A tryptophan sits in a loop at the very start of UPF0235 protein IPJ05_13150, from an unclassified Nitrosomonas, offering a broad ring for a binder to lean against. That protein, possibly just one domain of it, is our target, and the binder is a 64-residue helical miniprotein. Every structure and binding outcome here comes from computation, with nothing measured at the bench.

Target: MNWCRLEDSGKLILSLYIQPGAKNTRFAGLHGDALKISLSAPPVEGKANKVLIRFLADCFQVAVKQVNIKRGKHSRYKIVEIEQSTINPSLFLESEPS

Starting binder: SSREFKRLRQRIFRKMRRQQAGQPVSREEWQALVDEVKASKELTDWQRAMLELLLMVLLAMMEQ

Folding the sequences together gives this model.
């Protein structure tokens, strides 16, 4: 799978193609090797990136500072790193969230 | 709703923990969660997209 990998360090790496300005956030298949996401965010560069970061942080139960756009801050094609993602087993220790 | 979102999210995480502990979770079991997320009337589009992304990532990891 080319759009998604987990590094040995525990970082989750996502290749995304982001279309801002959508009415609803939804997936739209693949765009090349990237997962295409129509994002309900203002089509304004900094604002769309902030919405994407919050979306991913909520999805993987991490803080916004754990979500980093490593490449493509000014492009629809983005490489995003998520540190200590929800795929990390330590996030399941000790808690039974309700 | 926020409660349905959290409930479904925790079910996904519990299955992931089982799989990492060597208790296999079948592709059919994962697909059933995908279907439940898609059919839920209590999730917003935003919440549904989040859970769908999480499940797509988990399924992609299984194939590697």
């Amino acid at each position: 799978m080319n759009w998604c990998r987990l590094e040995d360090s525990g970082k989750l790496i996502l290749s995304l193609y982001i279309q801002p300005g959508a009415k609803n956030t939804r997936f739209a298949g693949l765009h090349g090797d990237a997962l295409k996401i129509s994002l309900s965010a203002p089509p304004v560069e900094g604002k769309a990136n902030k919405v994407l970061i919050r979306f991913l942080a909520d999805c993987f139960q991490v803080a916004v500072k754990q979500v980093n756009i490593k490449r493509g801050k000014h492009s629809r094609y983005k490489i995003v790193e998520i540190e200590q993602s929800t795929i990390n087993p330590s996030l399941f220790l000790e808690s039974e969230p309700s | 709703s926020s409660r349905e979102f959290k409930r479904l999210r925790q079910r996904i995480f519990r299955k992931m923990r089982r799989q990492q502990a060597g208790q296999p979770v079948s592709r059919e079991e994962w697909q059933a969660l995908v279907d439940e997320v898609k059919a839920s009337k209590e999730l917003t589009d935003w919440q549904r997209a989040m859970l769908e992304l999480l499940l797509m990532v988990l399924l992609a990891m299984m194939e590697q």

The binder lays helix 3 across a greasy patch formed by the target's W3, F27, L35, F55, C59 and F60, with helix 1 alongside. Each mutant is built from, and compared with, the best design so far, called the working design.

Q: With W46Y and L53F in the binder, does binding to the target drop?

A: No, it is predicted to climb, and this becomes the working design. Both mutations lie in helix 3. The binder's L53 touched the target's F27, C59 and F60, while F53 also reaches W3, L14, L35, F55 and L56, apparently filling a hydrophobic pocket. The binder's Y46 gives up tryptophan's contacts with target T25, L39 and V51, but keeps F55 and hydrogen-bonds to D58. Either change could be responsible.

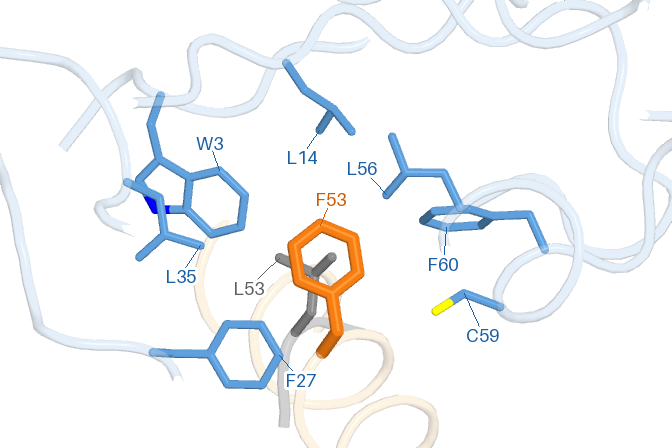
L53F among target W3, L14, F27, L35, L56, C59 and F60, with the old side chain gray, the new one orange and target residues blue. Dashes in these pictures mark polar contacts in a single prediction; the description keeps to bonds found in a majority of the models.

Q: Does pairing E52Y with F53L improve, impair or maintain binding?

A: It likely impairs it badly. The binder's Y52 meets target F27 just as glutamate did, but leucine at 53 retreats to the target's F27, C59 and F60. A half-filled pocket is the plausible cause.

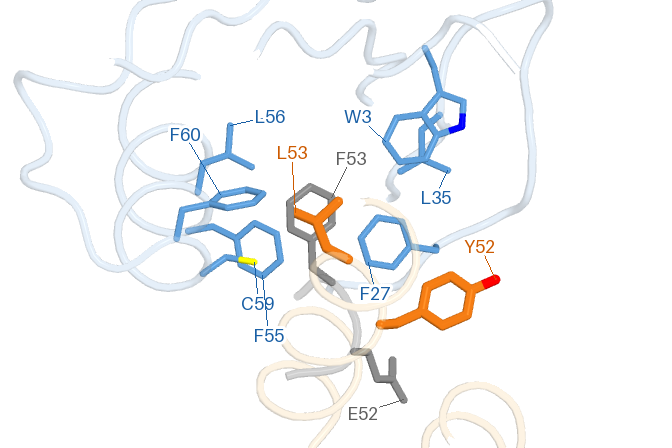
F53L and E52Y with target W3, F27, L35, F55, L56, C59 and F60.

Q: Does the R9P, A60F mutant retain, exceed or fall short of the working design's binding?

A: It falls short in the prediction. The binder's new phenylalanine adds target M1 and C4 to alanine's contact with W3, while its residue 9 loses a faint touch on target Q61. Those contacts hardly explain a decline, though proline may disturb helix 1.

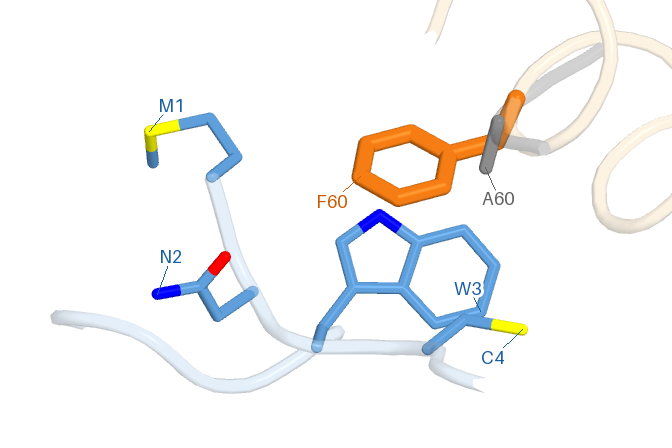
A60F beside target M1, N2, W3 and C4.

Q: Could F53W and M61S cost the binder some of its grip?

A: Yes, the predicted grip loosens sharply, and no reliable complex emerges. Tryptophan may be too bulky for the pocket that held the binder's F53. Serine, meanwhile, removes a greasy side chain that lay against target C4 and L6.

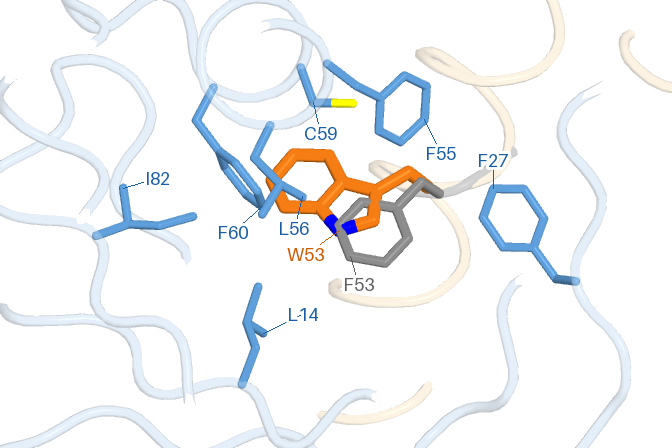
F53W laid onto the earlier pose, near target L14, F27, F55, L56, C59, F60 and I82.

Q: Should the combination of R9Q, A49D, M50S and A60L be avoided?

A: Yes, modelled binding drops, and the binder settles differently. Its Q9 hydrogen-bonds to the target backbone at D58 and C59, and its L60 stays on target W3. But binder D49 keeps only T25, losing the target's F27 and F55, and S50 merely grazes methionine's former partners, F55, D58 and C59. A charge beside those aromatic rings is probably unwelcome.

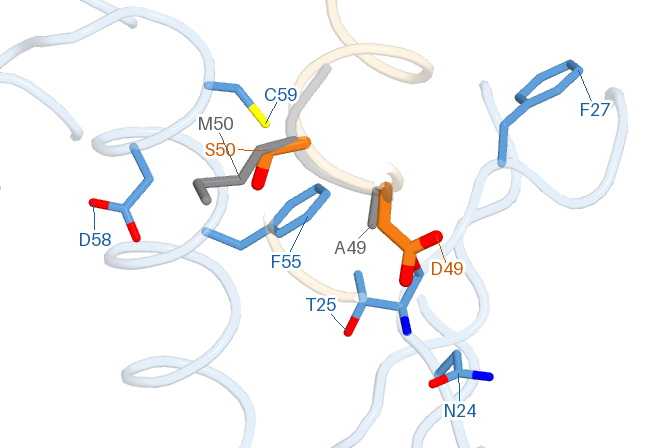
A49D and M50S with target N24, T25, F27, F55, D58 and C59.

Q: Is the effect of D45E with F53Y on affinity enhancing, neutral or detrimental?

A: Strongly detrimental, by prediction. The binder moves, its E45 lets go of target N24, and its Y53 keeps only target F55 from the whole pocket. Tyrosine adds just a hydroxyl to phenylalanine, but burying that polar group among hydrocarbons is likely costly.

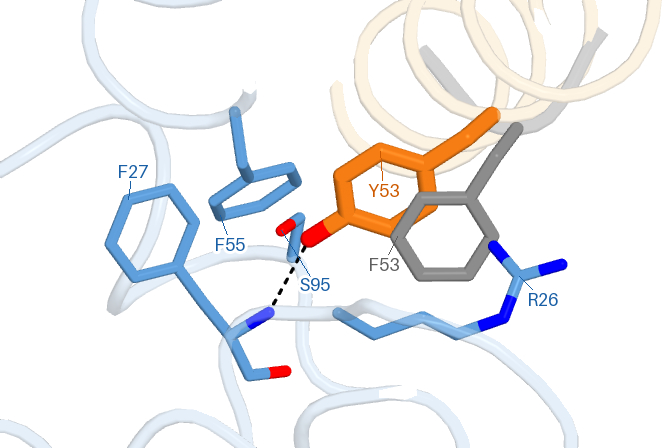
F53Y with the old binder laid onto the new pose, near target R26, F27, F55 and S95.

Q: Does binding drop in the E52A, F53E mutant?

A: Yes, it is predicted to plunge, leaving no dependable binding arrangement. Alanine shortens the binder side chain that rested on target F27. The likelier problem is glutamate at 53, which offers a negative charge to an oily pocket.

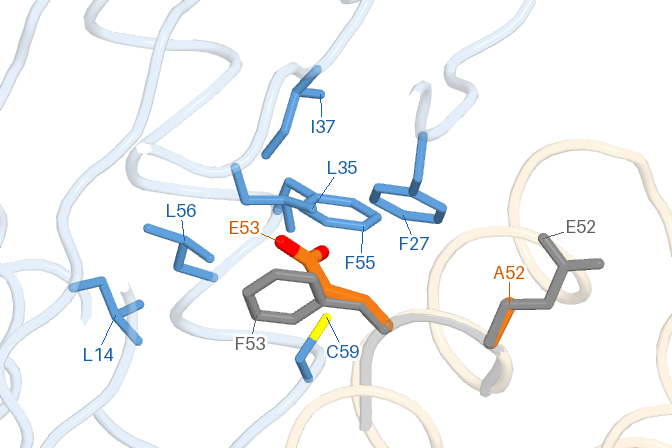
F53E and E52A laid onto the earlier pose, near target L14, F27, L35, I37, F55, L56 and C59.

Q: Would A49K with F53I improve, impair or maintain binding?

A: It likely impairs it severely, and the binder cannot be placed with confidence. Isoleucine is hydrophobic, but shorter than phenylalanine and branched near the backbone, so it may fit the pocket poorly. Lysine brings length and charge where the binder's A49 nestled against target T25, F27 and F55.

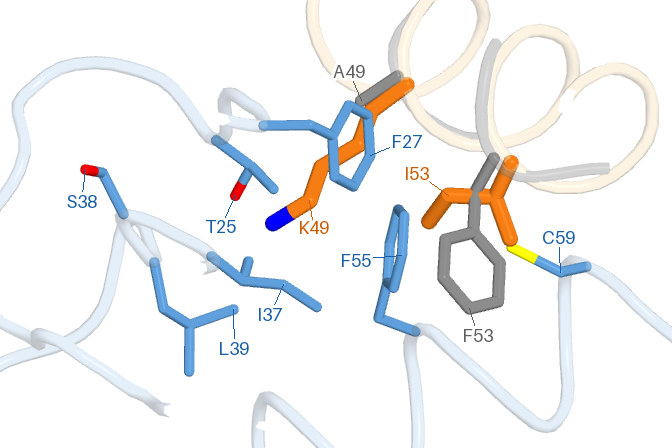
F53I and A49K laid onto the earlier pose, near target T25, F27, I37, S38, L39, F55 and C59.

Q: With F13L, Y46F, L58E and Q64K, does the binder match, exceed or fall short of the working design?

A: It is predicted to fall far short, with no trustworthy complex. The binder's F13 touched target I87, its Q64 hydrogen-bonded to the backbone of target C4, and its L58 had no lasting partner. Y46F removes the hydroxyl that bonded to target D58, but the blame cannot be assigned to any one mutation.

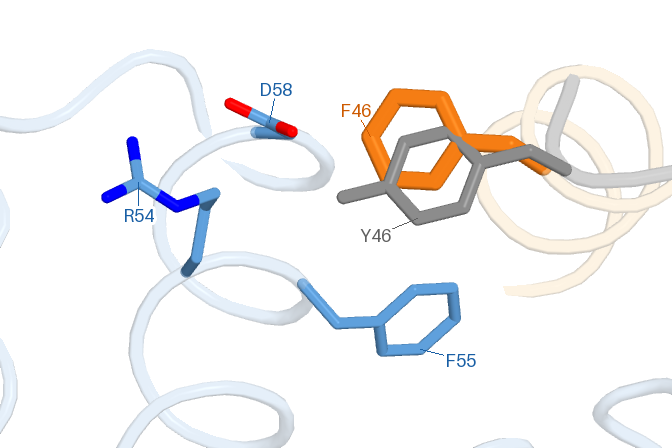
Y46F laid onto the earlier pose, beside target R54, F55 and D58.

Q: Could R9S and F53Y weaken the binder's hold?

A: Yes, the computed hold weakens greatly, and the binder's position is uncertain. Its R9 only brushed target Q61, so serine has little contact to lose. Tyrosine at 53 has now fared badly with different partners, strengthening the suspicion that the pocket rejects a hydroxyl.

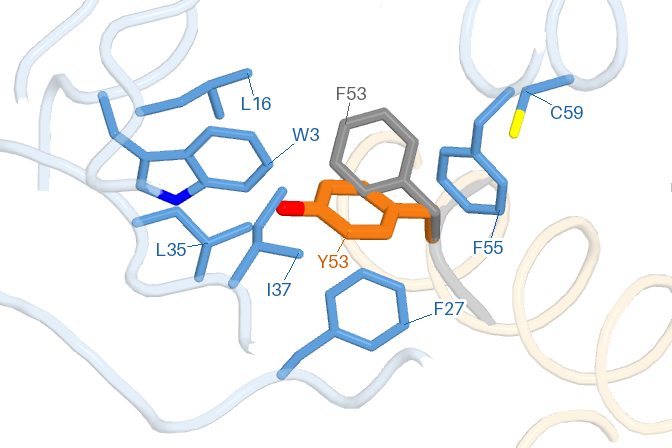
F53Y laid onto the earlier pose, near target W3, L16, F27, L35, I37, F55 and C59.

Q: Should Q20N, A49L, L54N and M56L be avoided as a set?

A: Yes, predicted binding drops steeply, and the binder is displaced. Its L49 keeps alanine's partners, but its L56 loses target L35, and its M50 leaves target F55 and D58. Binder N54 trades a faint touch on target F60 for contact with F92, while N20 finds no regular partner. Extra bulk at 49 and polarity at 54 may together unseat helix 3.

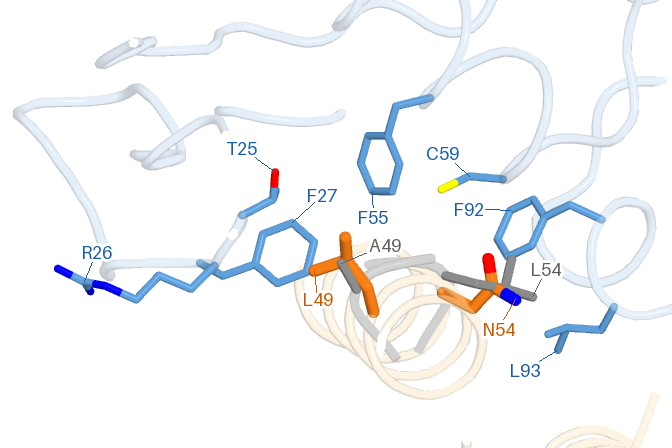
A49L and L54N with target T25, R26, F27, F55, C59, F92 and L93.

Q: How does L58P with A60F affect affinity: is it enhancing, neutral or detrimental?

A: Very detrimental, in the model. Binder residue 58 has no stable target contact before or after, and the new phenylalanine meets target W3 as alanine did. Helix 1 gains hydrogen bonds, but the binder's Y46 loses its bond to target D58. Proline, which lacks a backbone NH, probably distorts helix 3.

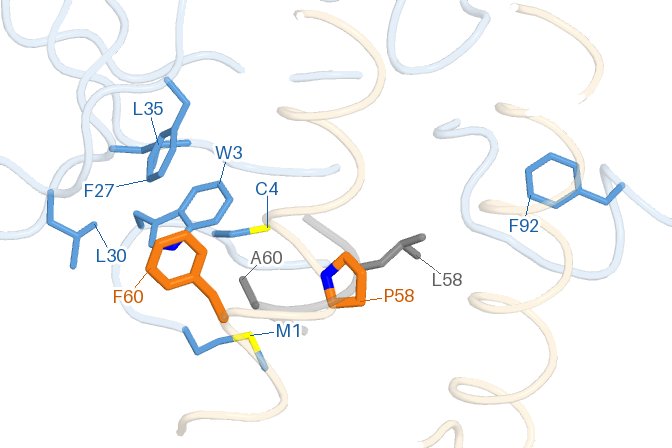
A60F and L58P with target M1, W3, C4, F27, L30, L35 and F92.

Q: Do A49V and M50A make binding drop?

A: No, predicted binding climbs, and both mutations enter the working design. The binder's V49 keeps target T25, F27 and F55, while A50 holds F55 but releases D58 and C59. In helix 1, binder R9 gains a hydrogen bond to the backbone of target D58, and F13 reaches target F60 and Q61. Trimming the methionine may let that helix settle closer.

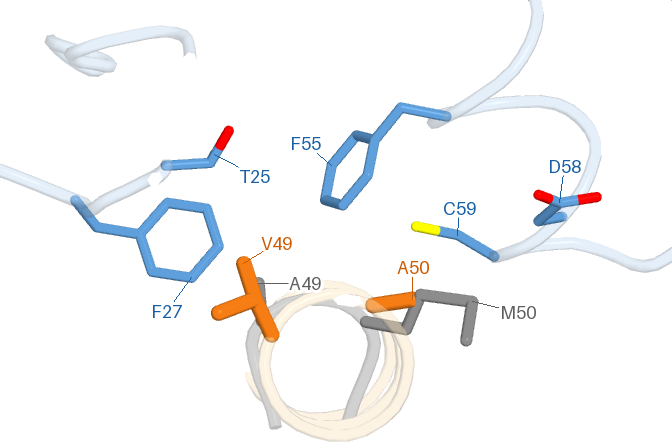
A49V and M50A with target T25, F27, F55, D58 and C59.

Q: Does Y46F with M56A improve, impair or maintain binding?

A: It likely impairs it. The binder's F46 still touches target F55 but cannot hydrogen-bond to D58. Its A56 keeps target F27 and loses W3 and L35, which the longer methionine reached. Both losses plausibly contribute.

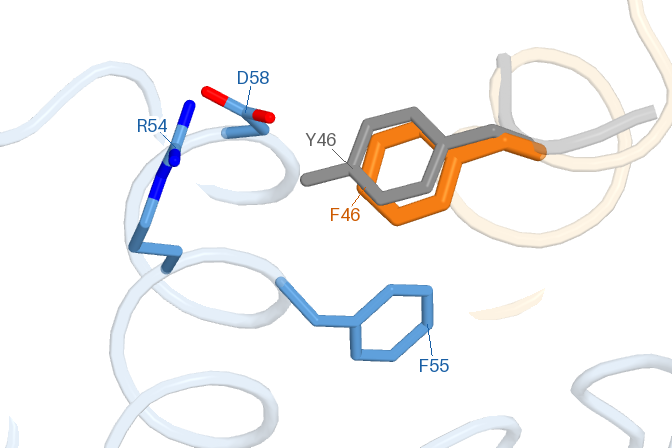
Y46F beside target R54, F55 and D58.

Q: Does the F13M, A39N, V49A, E52F mutant retain, exceed or fall short of the working design's binding?

A: It exceeds it in the prediction, and all four mutations carry forward. The binder's F52 rests on target F27, which glutamate only skimmed, and ring against ring seems a better match. Binder M13 keeps target F60 but leaves Q61 and T86, A49 keeps valine's partners, and N39 in helix 2 stays clear of the target. The binder's F53 also reaches target I37. No single mutation can claim the gain.

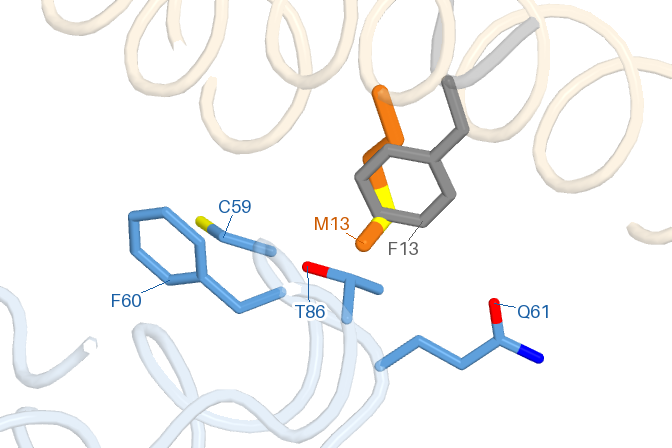
F13M with target C59, F60, Q61 and T86.

Q: Could M13Y and F53L cost the binder some grip?

A: Yes, the expected grip loosens drastically, and the binder shifts. Its Y13 hydrogen-bonds to the backbone of target F60 and touches T86 and I87. Its L53, however, loses the target's L14, L35, I37, F55 and L56, again suggesting that leucine underfills the pocket.

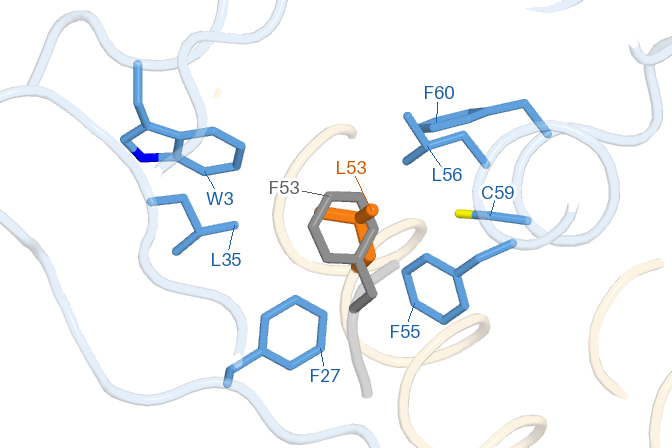
F53L with target W3, F27, L35, F55, L56, C59 and F60.

The best design overall carries F13M, A39N, W46Y, M50A, E52F and L53F. It is predicted to bind far better than the starting binder, with a confidently modelled interface.

Final binder: SSREFKRLRQRIMRKMRRQQAGQPVSREEWQALVDEVKNSKELTDYQRAALFFLLMVLLAMMEQ

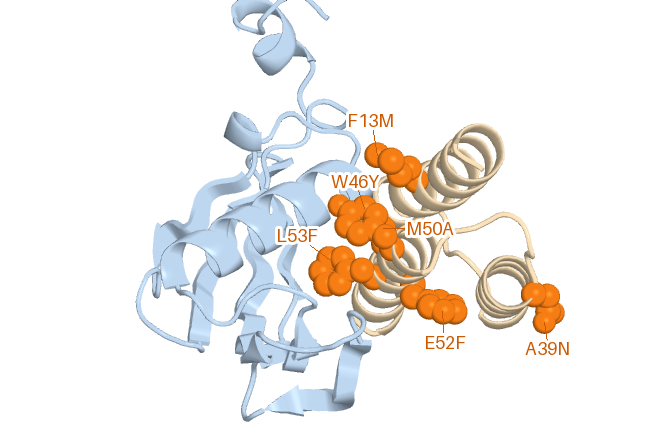
The whole final complex, with the target pale blue, the binder pale orange and side chains that differ from the start as orange spheres.

What does this target want? Above all, the predictions favor phenylalanine at binder position 53, filling the pocket lined by target W3, L14, F27, L35, I37, F55, L56, C59 and F60. Every mutant that replaces it, whether with leucine, isoleucine, tryptophan, tyrosine or glutamate, fares far worse, though each carries another mutation too.

Around that anchor, they favor tyrosine at binder position 46 to hydrogen-bond with target D58, small nonpolar residues at 49 and 50 against target F55, phenylalanine at 52 on target F27, and methionine at 56 to reach target W3 and L35. The binder's M13, M16, L54 and V57 cover target F60, while its R9 and Q64 hydrogen-bond to the target backbone. The predictions argue against charge or large side chains at 49, polar groups in the pocket, and proline within the contacting helices.